# Mutating a nanobody against a family 5 glycoside hydrolase

The nanobody covered a varied surface on its target, a bacterial glycoside hydrolase family 5 domain-containing protein. Exposed leucines offered nonpolar footholds, loops and helices brought together tryptophans and histidines, and an aspartate and several glutamates supplied negative charge.

Target sequence: MQAKLIEALRKKLPAETILATGALWSNLLTLLTLTPLPDPNVWYNFHFYDPHIFTHQGATWSTDWFKFLREVPYPSSPEAVRRAISLVDNEEIKKHLQQYGEERWNREKIEEEIRRAAEWAEKHEVKLFCNEFGAYRYYCRPTFREKWIKDVRTALEKYGIGWAMWEFDGSFGLVYRENKKAVVDKGIAAALGLNLNN

Starting nanobody sequence: EVQLVESGGGLVQTGGSLRLSCTASGSSFGIVDWGWYRQVPGTQYELVAGITIYGRTAYEDSVKGRFTISRDNAKNTLYLQMNSLKPEDTGMYYCAGKPVTGSRPSWGQGTQVTVSS

The predicted pose of the binder on its target:
């Protein structure tokens, strides 16, 4: 049990900040159901990848149909998803894309979700950290990916939540490799608010 | 919108087994994070077992080795195999899942599990 581990660590590290994962896999659903530990110097973390139909489009390791997704937009609307719908033949996938359009994901909706986490933390008088957020690069239009990342980062900062993006140099990365050399994705760096002094 | 319907609860003796099912209906769409929760007396649900869209599983410590979560994406169904049941496992079990298209989780109505001594 995580509480017993934290209690043991506190005996050796009485004042140190301990970063705890939210329950079993750090998602918002699990976080919002958690009763925090009594130790006041424990921070709680969560991951943010919503909505997955956008952030994981083209992924081959998820469900058996994300690999067929292309041109999935952010922000979303019924109008914006028409191209993505036109690129698939499967009616069930079309229904998922239609629903994504009707959800109208945008900065305001991102902010609403982050606000729910912040309100939970305020209610329980605990600190939060978002230690993963990102979008799979290879099948996502760069401008959509940049806007989503910017909206998540700015929402986290608005509510005083520390963050780390997933990841540095992989398929979700800030950096990608060309000819075995690391190349900073300047659009993503700007979306994260990073100043890349030339 | 997603509706989740649980089934498979009931009365069982200590040491017995049950298999819970949760079927997604309505818009027939994928679930990113899917889990079984049971209501702790007082105010909160506790996660019993969860499974991500990527197949990673997680269990509450008291059920590890006894319960197995699985999902069948083709049938939009989540399962919880509950073995070696104890009286402490008695409770209302809910499934909850977050759709791939939205952030707000859906919850089922619950199914009662009662373990007699």
């Amino acid at each position: 049990m995580q509480a017993k581990l934290i209690e043991a660590l506190r005996k050796k590290l009485p004042a140190e900040t301990i970063l705890a994962t939210g329950a079993l896999w750090s998602n918002l659903l699990t976080l919002l159901t958690l009763t925090p530990l009594p130790d006041p110097n424990v921070w709680y973390n969560f991951h943010f990848y919503d909505p997955h139909i956008f952030t994981h489009q083209g992924a081959t390791w998820s469900t058996d149909w994300f690999k067929f997704l292309r041109e999935v937009p952010y922000p979303s609307s019924p109008e914006a998803v028409r191209r993505a719908i036109s690129l698939v033949d499967n009616e069930e996938i079309k229904k998922h894309l239609q629903q994504y359009g009707e959800e109208r994901w945008n900065r305001e909706k991102i902010e609403e979700e982050i606000r729910r986490a912040a309100e939970w933390a305020e209610k329980h008088e605990v600190k939060l950290f978002c230690n993963e957020f990102g979008a799979y690069r290879y099948y996502c239009r760069p401008t959509f990916r940049e806007k989503w990342i910017k909206d998540v980062r700015t929402a986290l900062e608005k509510y005083g939540i520390g963050w780390a993006m997933w990841e540095f140099d992989g398929s979700f990365g800030l950096v990608y490799r060309e000819n075995k050399k690391a190349v900073v994705d300047k659009g993503i760096a700007a979306a994260l608010g990073l100043n890349l002094n030339n | 919108e997603v509706q989740l319907v649980e089934s498979g609860g009931g009365l069982v003796q200590t040491g017995g087994s049950l298999r819970l099912s949760c079927t997604a209906s309505g818009s027939s769409f994928g679930i990113v994070d899917w889990g079984w929760y049971r209501q702790v007396p007082g105010t909160q649900y506790e996660l019993v077992a969860g499974i991500t869209i990527y197949g990673r599983t997680a269990y509450e410590d008291s059920v590890k080795g006894r319960f197995t979560i699985s999902r069948d994406n083709a049938k939009n169904t989540l399962y919880l195999q509950m073995n070696s049941l104890k009286p402490e496992d008695t409770g209302m079990y809910y499934c909850a899942g977050k759709p791939v298209t939205g952030s707000r989780p859906s919850w089922g109505q619950g199914t009662q599990v009662t373990v007699s001594s």

All structures and binding outcomes here were computed predictions, not measurements. Residues are numbered sequentially along each chain, not by an antibody scheme. Every mutation was in the binder, and the parent is the best design at each point.

1. The first mutant had arginine in place of Phe29, leucine in place of Ala58, glutamate in place of Gly102 and arginine in place of Ser103. Phe29 had grazed target Glu92 and His96, Ala58 had rested on target Leu24, and Gly102 had skimmed target Trp105. Ser103 had lain against target Asp50 and Trp105 and hydrogen-bonded to Glu113. Benchmarked against the parent, the mutant ranked far lower for predicted binding. No reliable pose emerged, so crowding by the larger CDR3 side chains was only a possible cause.

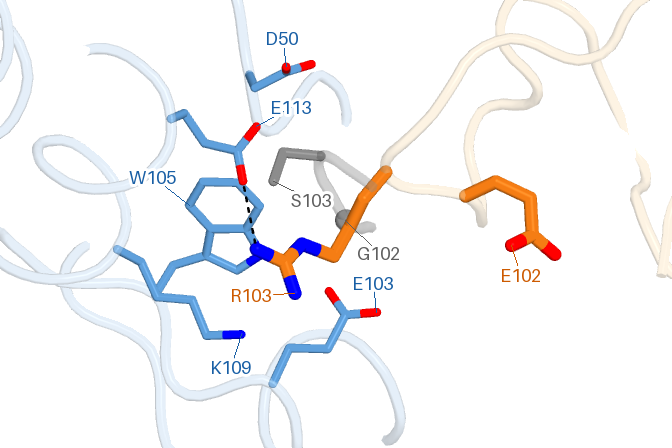
Arginine in place of Ser103 and glutamate in place of Gly102 near target Asp50, Trp105 and Glu113, with old side chains gray, new ones orange and target residues blue. Each close-up shows one of several predicted models, with close polar atoms joined by dashes; a bond that most other predictions lack is treated as absent in the text.

2. Isoleucine went in place of Ala58, the CDR2 residue on target Leu24. Bearing this mutation, the binder was predicted to bind with about unchanged strength. Isoleucine reached target Trp25 as well as Leu24, but the extra nonpolar contact apparently added little, and the parent stayed.

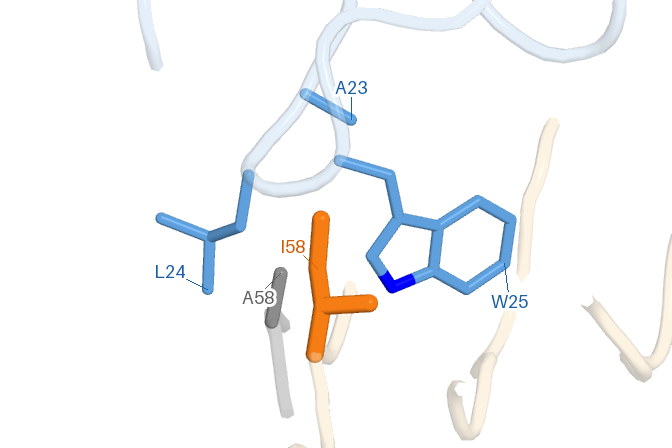
Isoleucine in place of Ala58, beside target Ala23, Leu24 and Trp25.

3. This mutant combined isoleucine in place of Phe29, leucine in place of Val32, glutamate in place of Tyr59 and arginine in place of Thr101. Phe29 had touched the target lightly, Tyr59 had made no lasting contact, and Val32 had leaned on target His52. Thr101 had nestled among target Ile53, His96, Gln99 and Tyr100. The predicted outcome for binding was a steep decline. The complex could not be modelled with confidence. Arginine may have been too large for threonine's niche, though it was not tested alone.

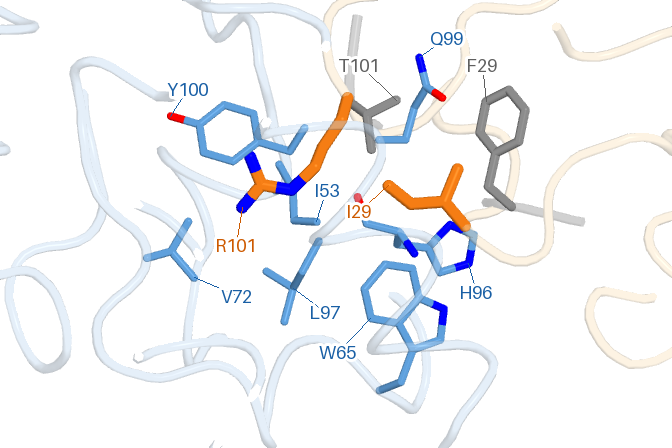
Arginine in place of Thr101 and isoleucine in place of Phe29, laid onto the parent's pose near target Ile53, Trp65, His96 and Tyr100.

4. Histidine went in place of Phe29, the CDR1 residue that had brushed target Glu92 and His96. For this mutation, predicted binding was higher, and the mutant became the parent. His29 lay against target Glu92, and its backbone hydrogen-bonded to target Trp65. Other hydrogen bonds shifted: binder Ser27 gained one to target Glu92, and binder Tyr54 switched from target His56 to His52. A polar ring probably suited the neighboring glutamate better than phenylalanine had.

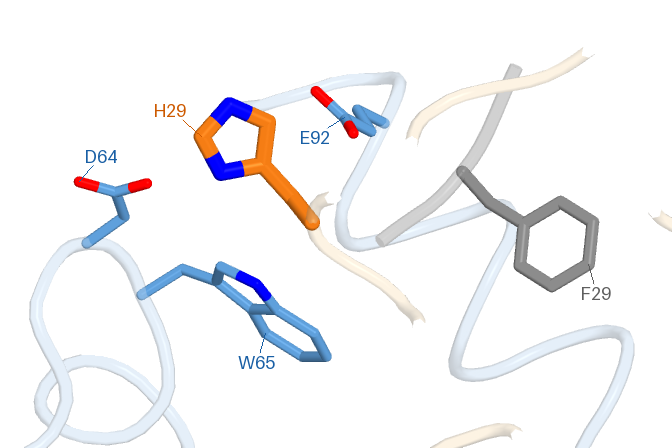
Histidine in place of Phe29 near target Asp64, Trp65 and Glu92, with the old binder laid onto the new pose.

5. Next came threonine in place of Val32, proline in place of Tyr54, tryptophan in place of Arg104 and glutamate in place of Pro105. Val32 and Tyr54 had both met target His52, with Tyr54 also covering target His56, Trp61 and Ser62. Arg104 had formed a salt bridge with target Glu112, and Pro105 had rested on target Leu29. Predicted affinity was lower than the parent's. Glu105 paired with target Arg116 and Trp104 hydrogen-bonded to target Glu103, but the old salt bridge vanished and Thr32 and Pro54 made only glancing contact. The losses presumably outweighed the gains.

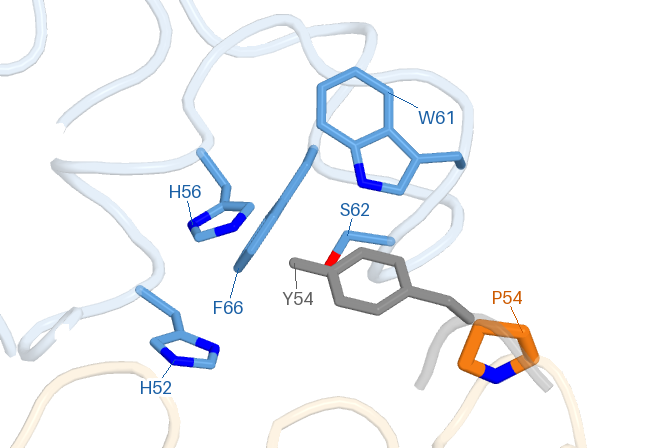
Proline in place of Tyr54, near target His52, His56, Trp61 and Ser62.

6. Alanine went in place of Gly50, a CDR2 residue just within reach of target Trp25. Compared with the parent, the mutant ranked about equally for predicted binding and was not kept. The added methyl group met target Leu24, probably too small a gain to matter.

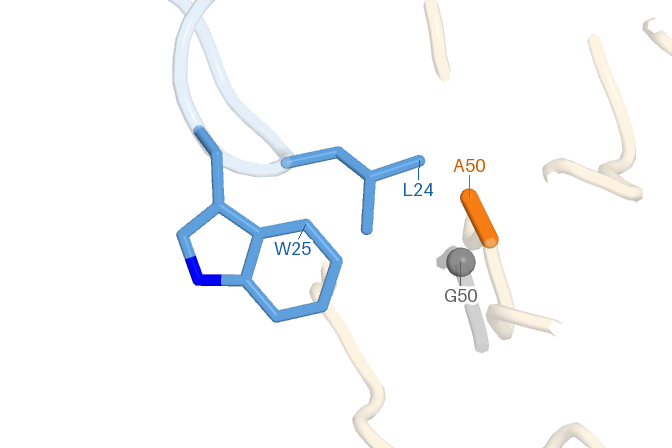
Alanine in place of Gly50, beside target Leu24 and Trp25.

7. This mutant carried aspartate in place of Ser27, isoleucine in place of Ala58, serine in place of Lys98 and aspartate in place of Pro105. Ser27 had hydrogen-bonded to target Glu92, and Lys98 had formed a salt bridge with target Asp50. Ala58 had touched target Leu24 and Trp25, and Pro105 target Leu29. With these mutations, the binder was predicted to bind far less strongly. Asp27 hydrogen-bonded to target His96 but sat near the like charge of Glu92, while Ser98 lost the salt bridge. Making the binder more negative against an acidic surface was a likely cause.

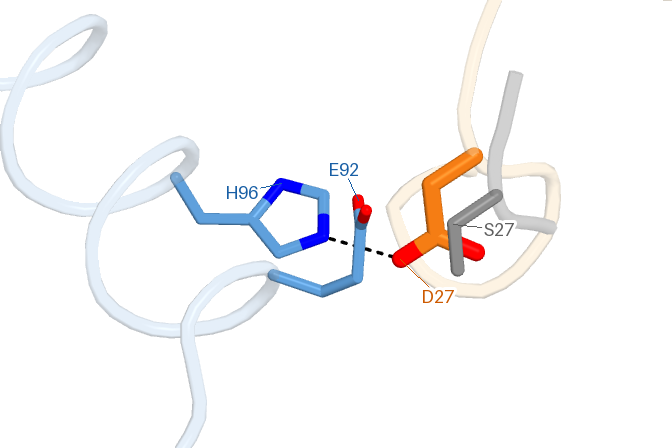
Aspartate in place of Ser27, near target Glu92 and His96.

8. Serine went in place of Asp33, a CDR1 residue in faint contact with target Asn27. The computed outcome for binding was essentially no change, and the parent stayed. Serine touched that asparagine just as lightly, suggesting that neither side chain contributed much.

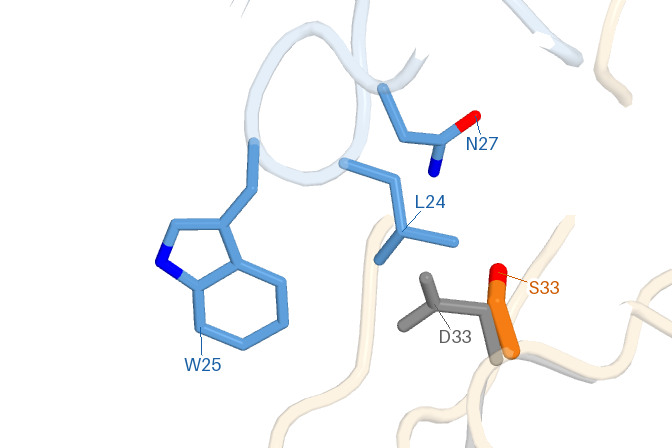
Serine in place of Asp33, near target Leu24, Trp25 and Asn27.

9. Arginine went in place of the binder's Ile53, which had grazed target Thr63 from CDR2. For this mutation, predicted binding was lower. Arginine hydrogen-bonded to target Ser62 and Thr63, but binder His29 lost its hold on target Trp65 and Glu92, and binder Tyr54 lost its bond to target His52. Accommodating the long side chain may have displaced its neighbors.

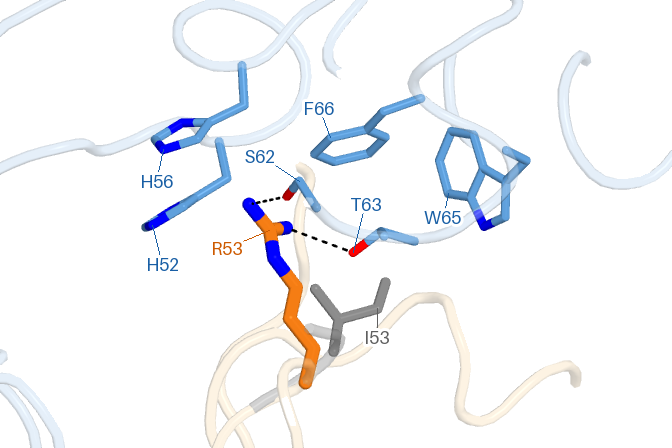
Arginine in place of binder Ile53, near target Ser62, Thr63 and Trp65.

10. Glutamine went in place of Thr101 in CDR3, which had sat against target Gln99 and Tyr100 with its backbone bonded to Trp105. Relative to the parent, predicted affinity was lower. Glutamine kept those contacts and added a hydrogen bond to target Gln99. However, binder Ser103 changed partners and binder His29 and Tyr54 lost contacts, so the longer side chain may have shifted the overall fit.

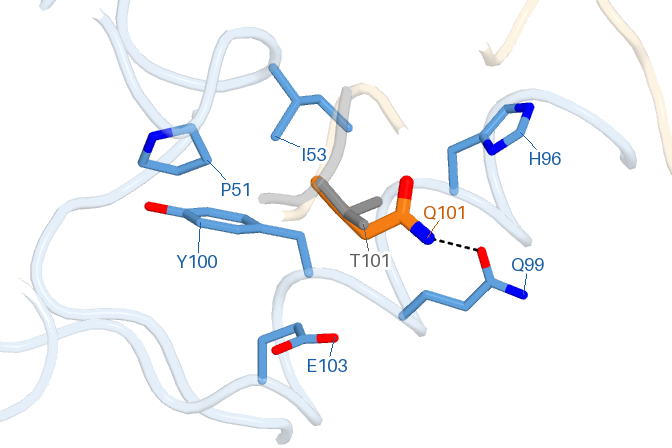
Glutamine in place of Thr101, among target Ile53, His96, Gln99 and Tyr100.

11. This mutant had phenylalanine in place of Gly30, aspartate in place of Thr52, aspartate in place of Tyr54 and isoleucine in place of Ala58. Gly30 had skimmed target Trp65 and His96, and Thr52 had lacked a steady partner. Tyr54 had bonded to target His52 and covered His56, Trp61 and Ser62, while Ala58 had touched target Leu24 and Trp25. Set against the parent, the mutant ranked far higher for predicted binding, and all four mutations were carried forward. Phe30 lay against target Thr63, Trp65 and His96, and nearby binder Ser28 engaged target His96 and Gln99. Asp54 hydrogen-bonded to target Ser62, Asp52 brushed target Leu24, and Ile58 met target Ala23 and Leu24. An aromatic ring filling the space left by glycine was a plausible explanation, but no mutant isolated it.

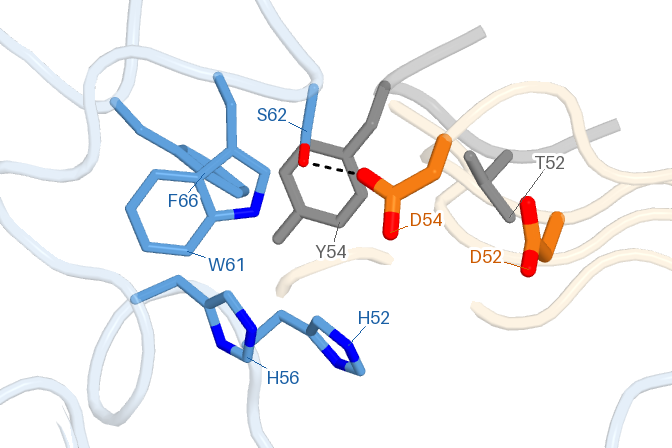
Aspartates in place of Tyr54 and Thr52, with target His52, His56, Trp61 and Ser62.

12. Alanine went in place of Ser103, which had touched target Asp50 and Trp105 and hydrogen-bonded to Glu113. Bearing this mutation, the binder was expected to bind about as strongly, and serine stayed. Alanine fitted against the same residues without the hydrogen bond, so the hydroxyl appeared dispensable.

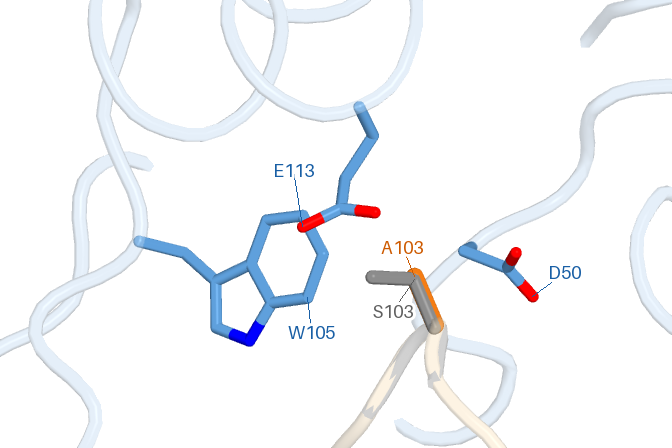
Alanine in place of Ser103, beside target Asp50, Trp105 and Glu113.

13. Next came glutamine in place of Ser28, alanine in place of Asp52, asparagine in place of Asp54 and isoleucine in place of Gly102. Ser28 had hydrogen-bonded to target His96, and Asp54 to target Ser62. Asp52 had grazed target Leu24, and Gly102 target Asp50, Pro51 and Trp105. The predicted outcome for binding was a large decline. Gln28 moved onto target Lys95, Asn54 lost its hydrogen bond, and Ile102 met target Glu103. Binder Val100 also lost its backbone hydrogen bonds to target His52 and Ile53. Replacing a flexible glycine with a branched residue may have distorted CDR3, though the other mutations could have contributed.

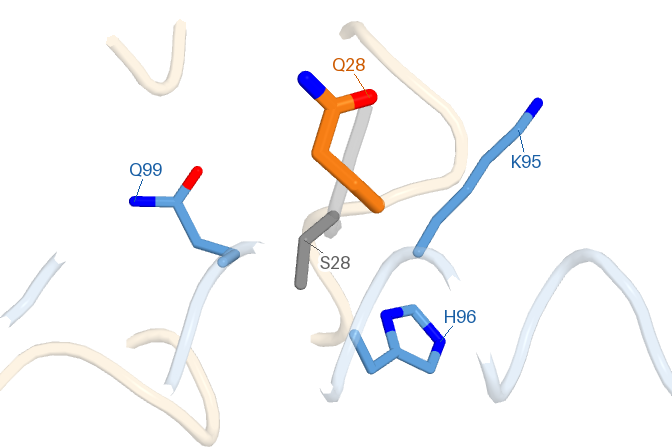
Glutamine in place of Ser28, near target Lys95, His96 and Gln99.

14. Alanine returned in place of Ile58, which had rested on target Ala23 and Leu24. For this reversal, predicted binding was steady, and the parent kept isoleucine. Alanine touched target Leu24 and Trp25. The gain in mutant 11 therefore probably came from among its other three mutations.

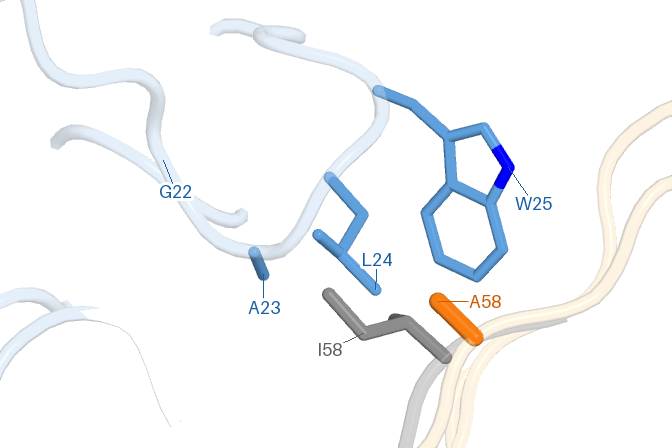
Alanine in place of Ile58, beside target Ala23, Leu24 and Trp25.

15. Glutamine again went in place of Thr101, which in this parent had contacted target Ile53 and His96 as well as Gln99, Tyr100 and Trp105. Predicted affinity was far lower than the parent's. Glutamine kept the latter three contacts but lost target Ile53 and His96, and binder Ser28 no longer lay against that histidine. In both parents, the site seemed to prefer the short, branched threonine.

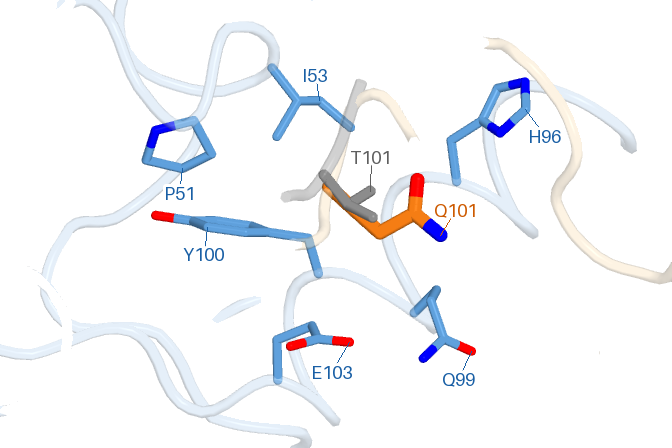
Glutamine in place of Thr101, with target Ile53, His96, Gln99 and Tyr100.

The best design overall was mutant 11, which had a confidently modelled interface and far better predicted binding than the start. It carried histidine in place of Phe29, phenylalanine in place of Gly30, aspartates in place of Thr52 and Tyr54, and isoleucine in place of Ala58.

Final nanobody sequence: EVQLVESGGGLVQTGGSLRLSCTASGSSHFIVDWGWYRQVPGTQYELVAGIDIDGRTIYEDSVKGRFTISRDNAKNTLYLQMNSLKPEDTGMYYCAGKPVTGSRPSWGQGTQVTVSS

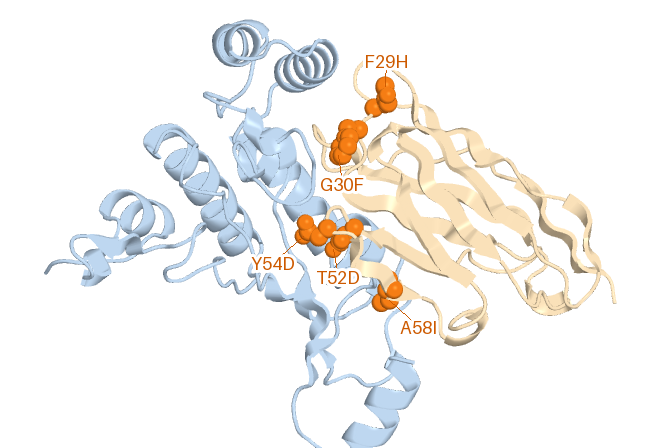
The final complex, with the target pale blue, the binder pale orange and side chains that differ from the start as orange spheres.

The predictions favored leaving the core of CDR3 intact. Binder Lys98 supplied a positive charge for target Asp50, and Val100 paired its backbone with target His52 and Ile53 while its nonpolar side chain met Trp65 and Phe66. Compact Thr101 had the clearest support from single mutations. Binder Gly102 was replaced only in poorly ranked combinations, and position 103 accepted either serine or alanine.

In CDR1, the predictions favored histidine over phenylalanine at position 29. They also favored aromatic Phe30, against target Trp65 and His96, as a package with Asp52 and Asp54 in CDR2. Extra nonpolar bulk at binder positions 50 and 58 made little difference. The changes to avoid were longer polar side chains at binder positions 53 and 101, even when they added hydrogen bonds, and, less certainly, negative charge beside target Glu92 or loss of the lysine facing target Asp50.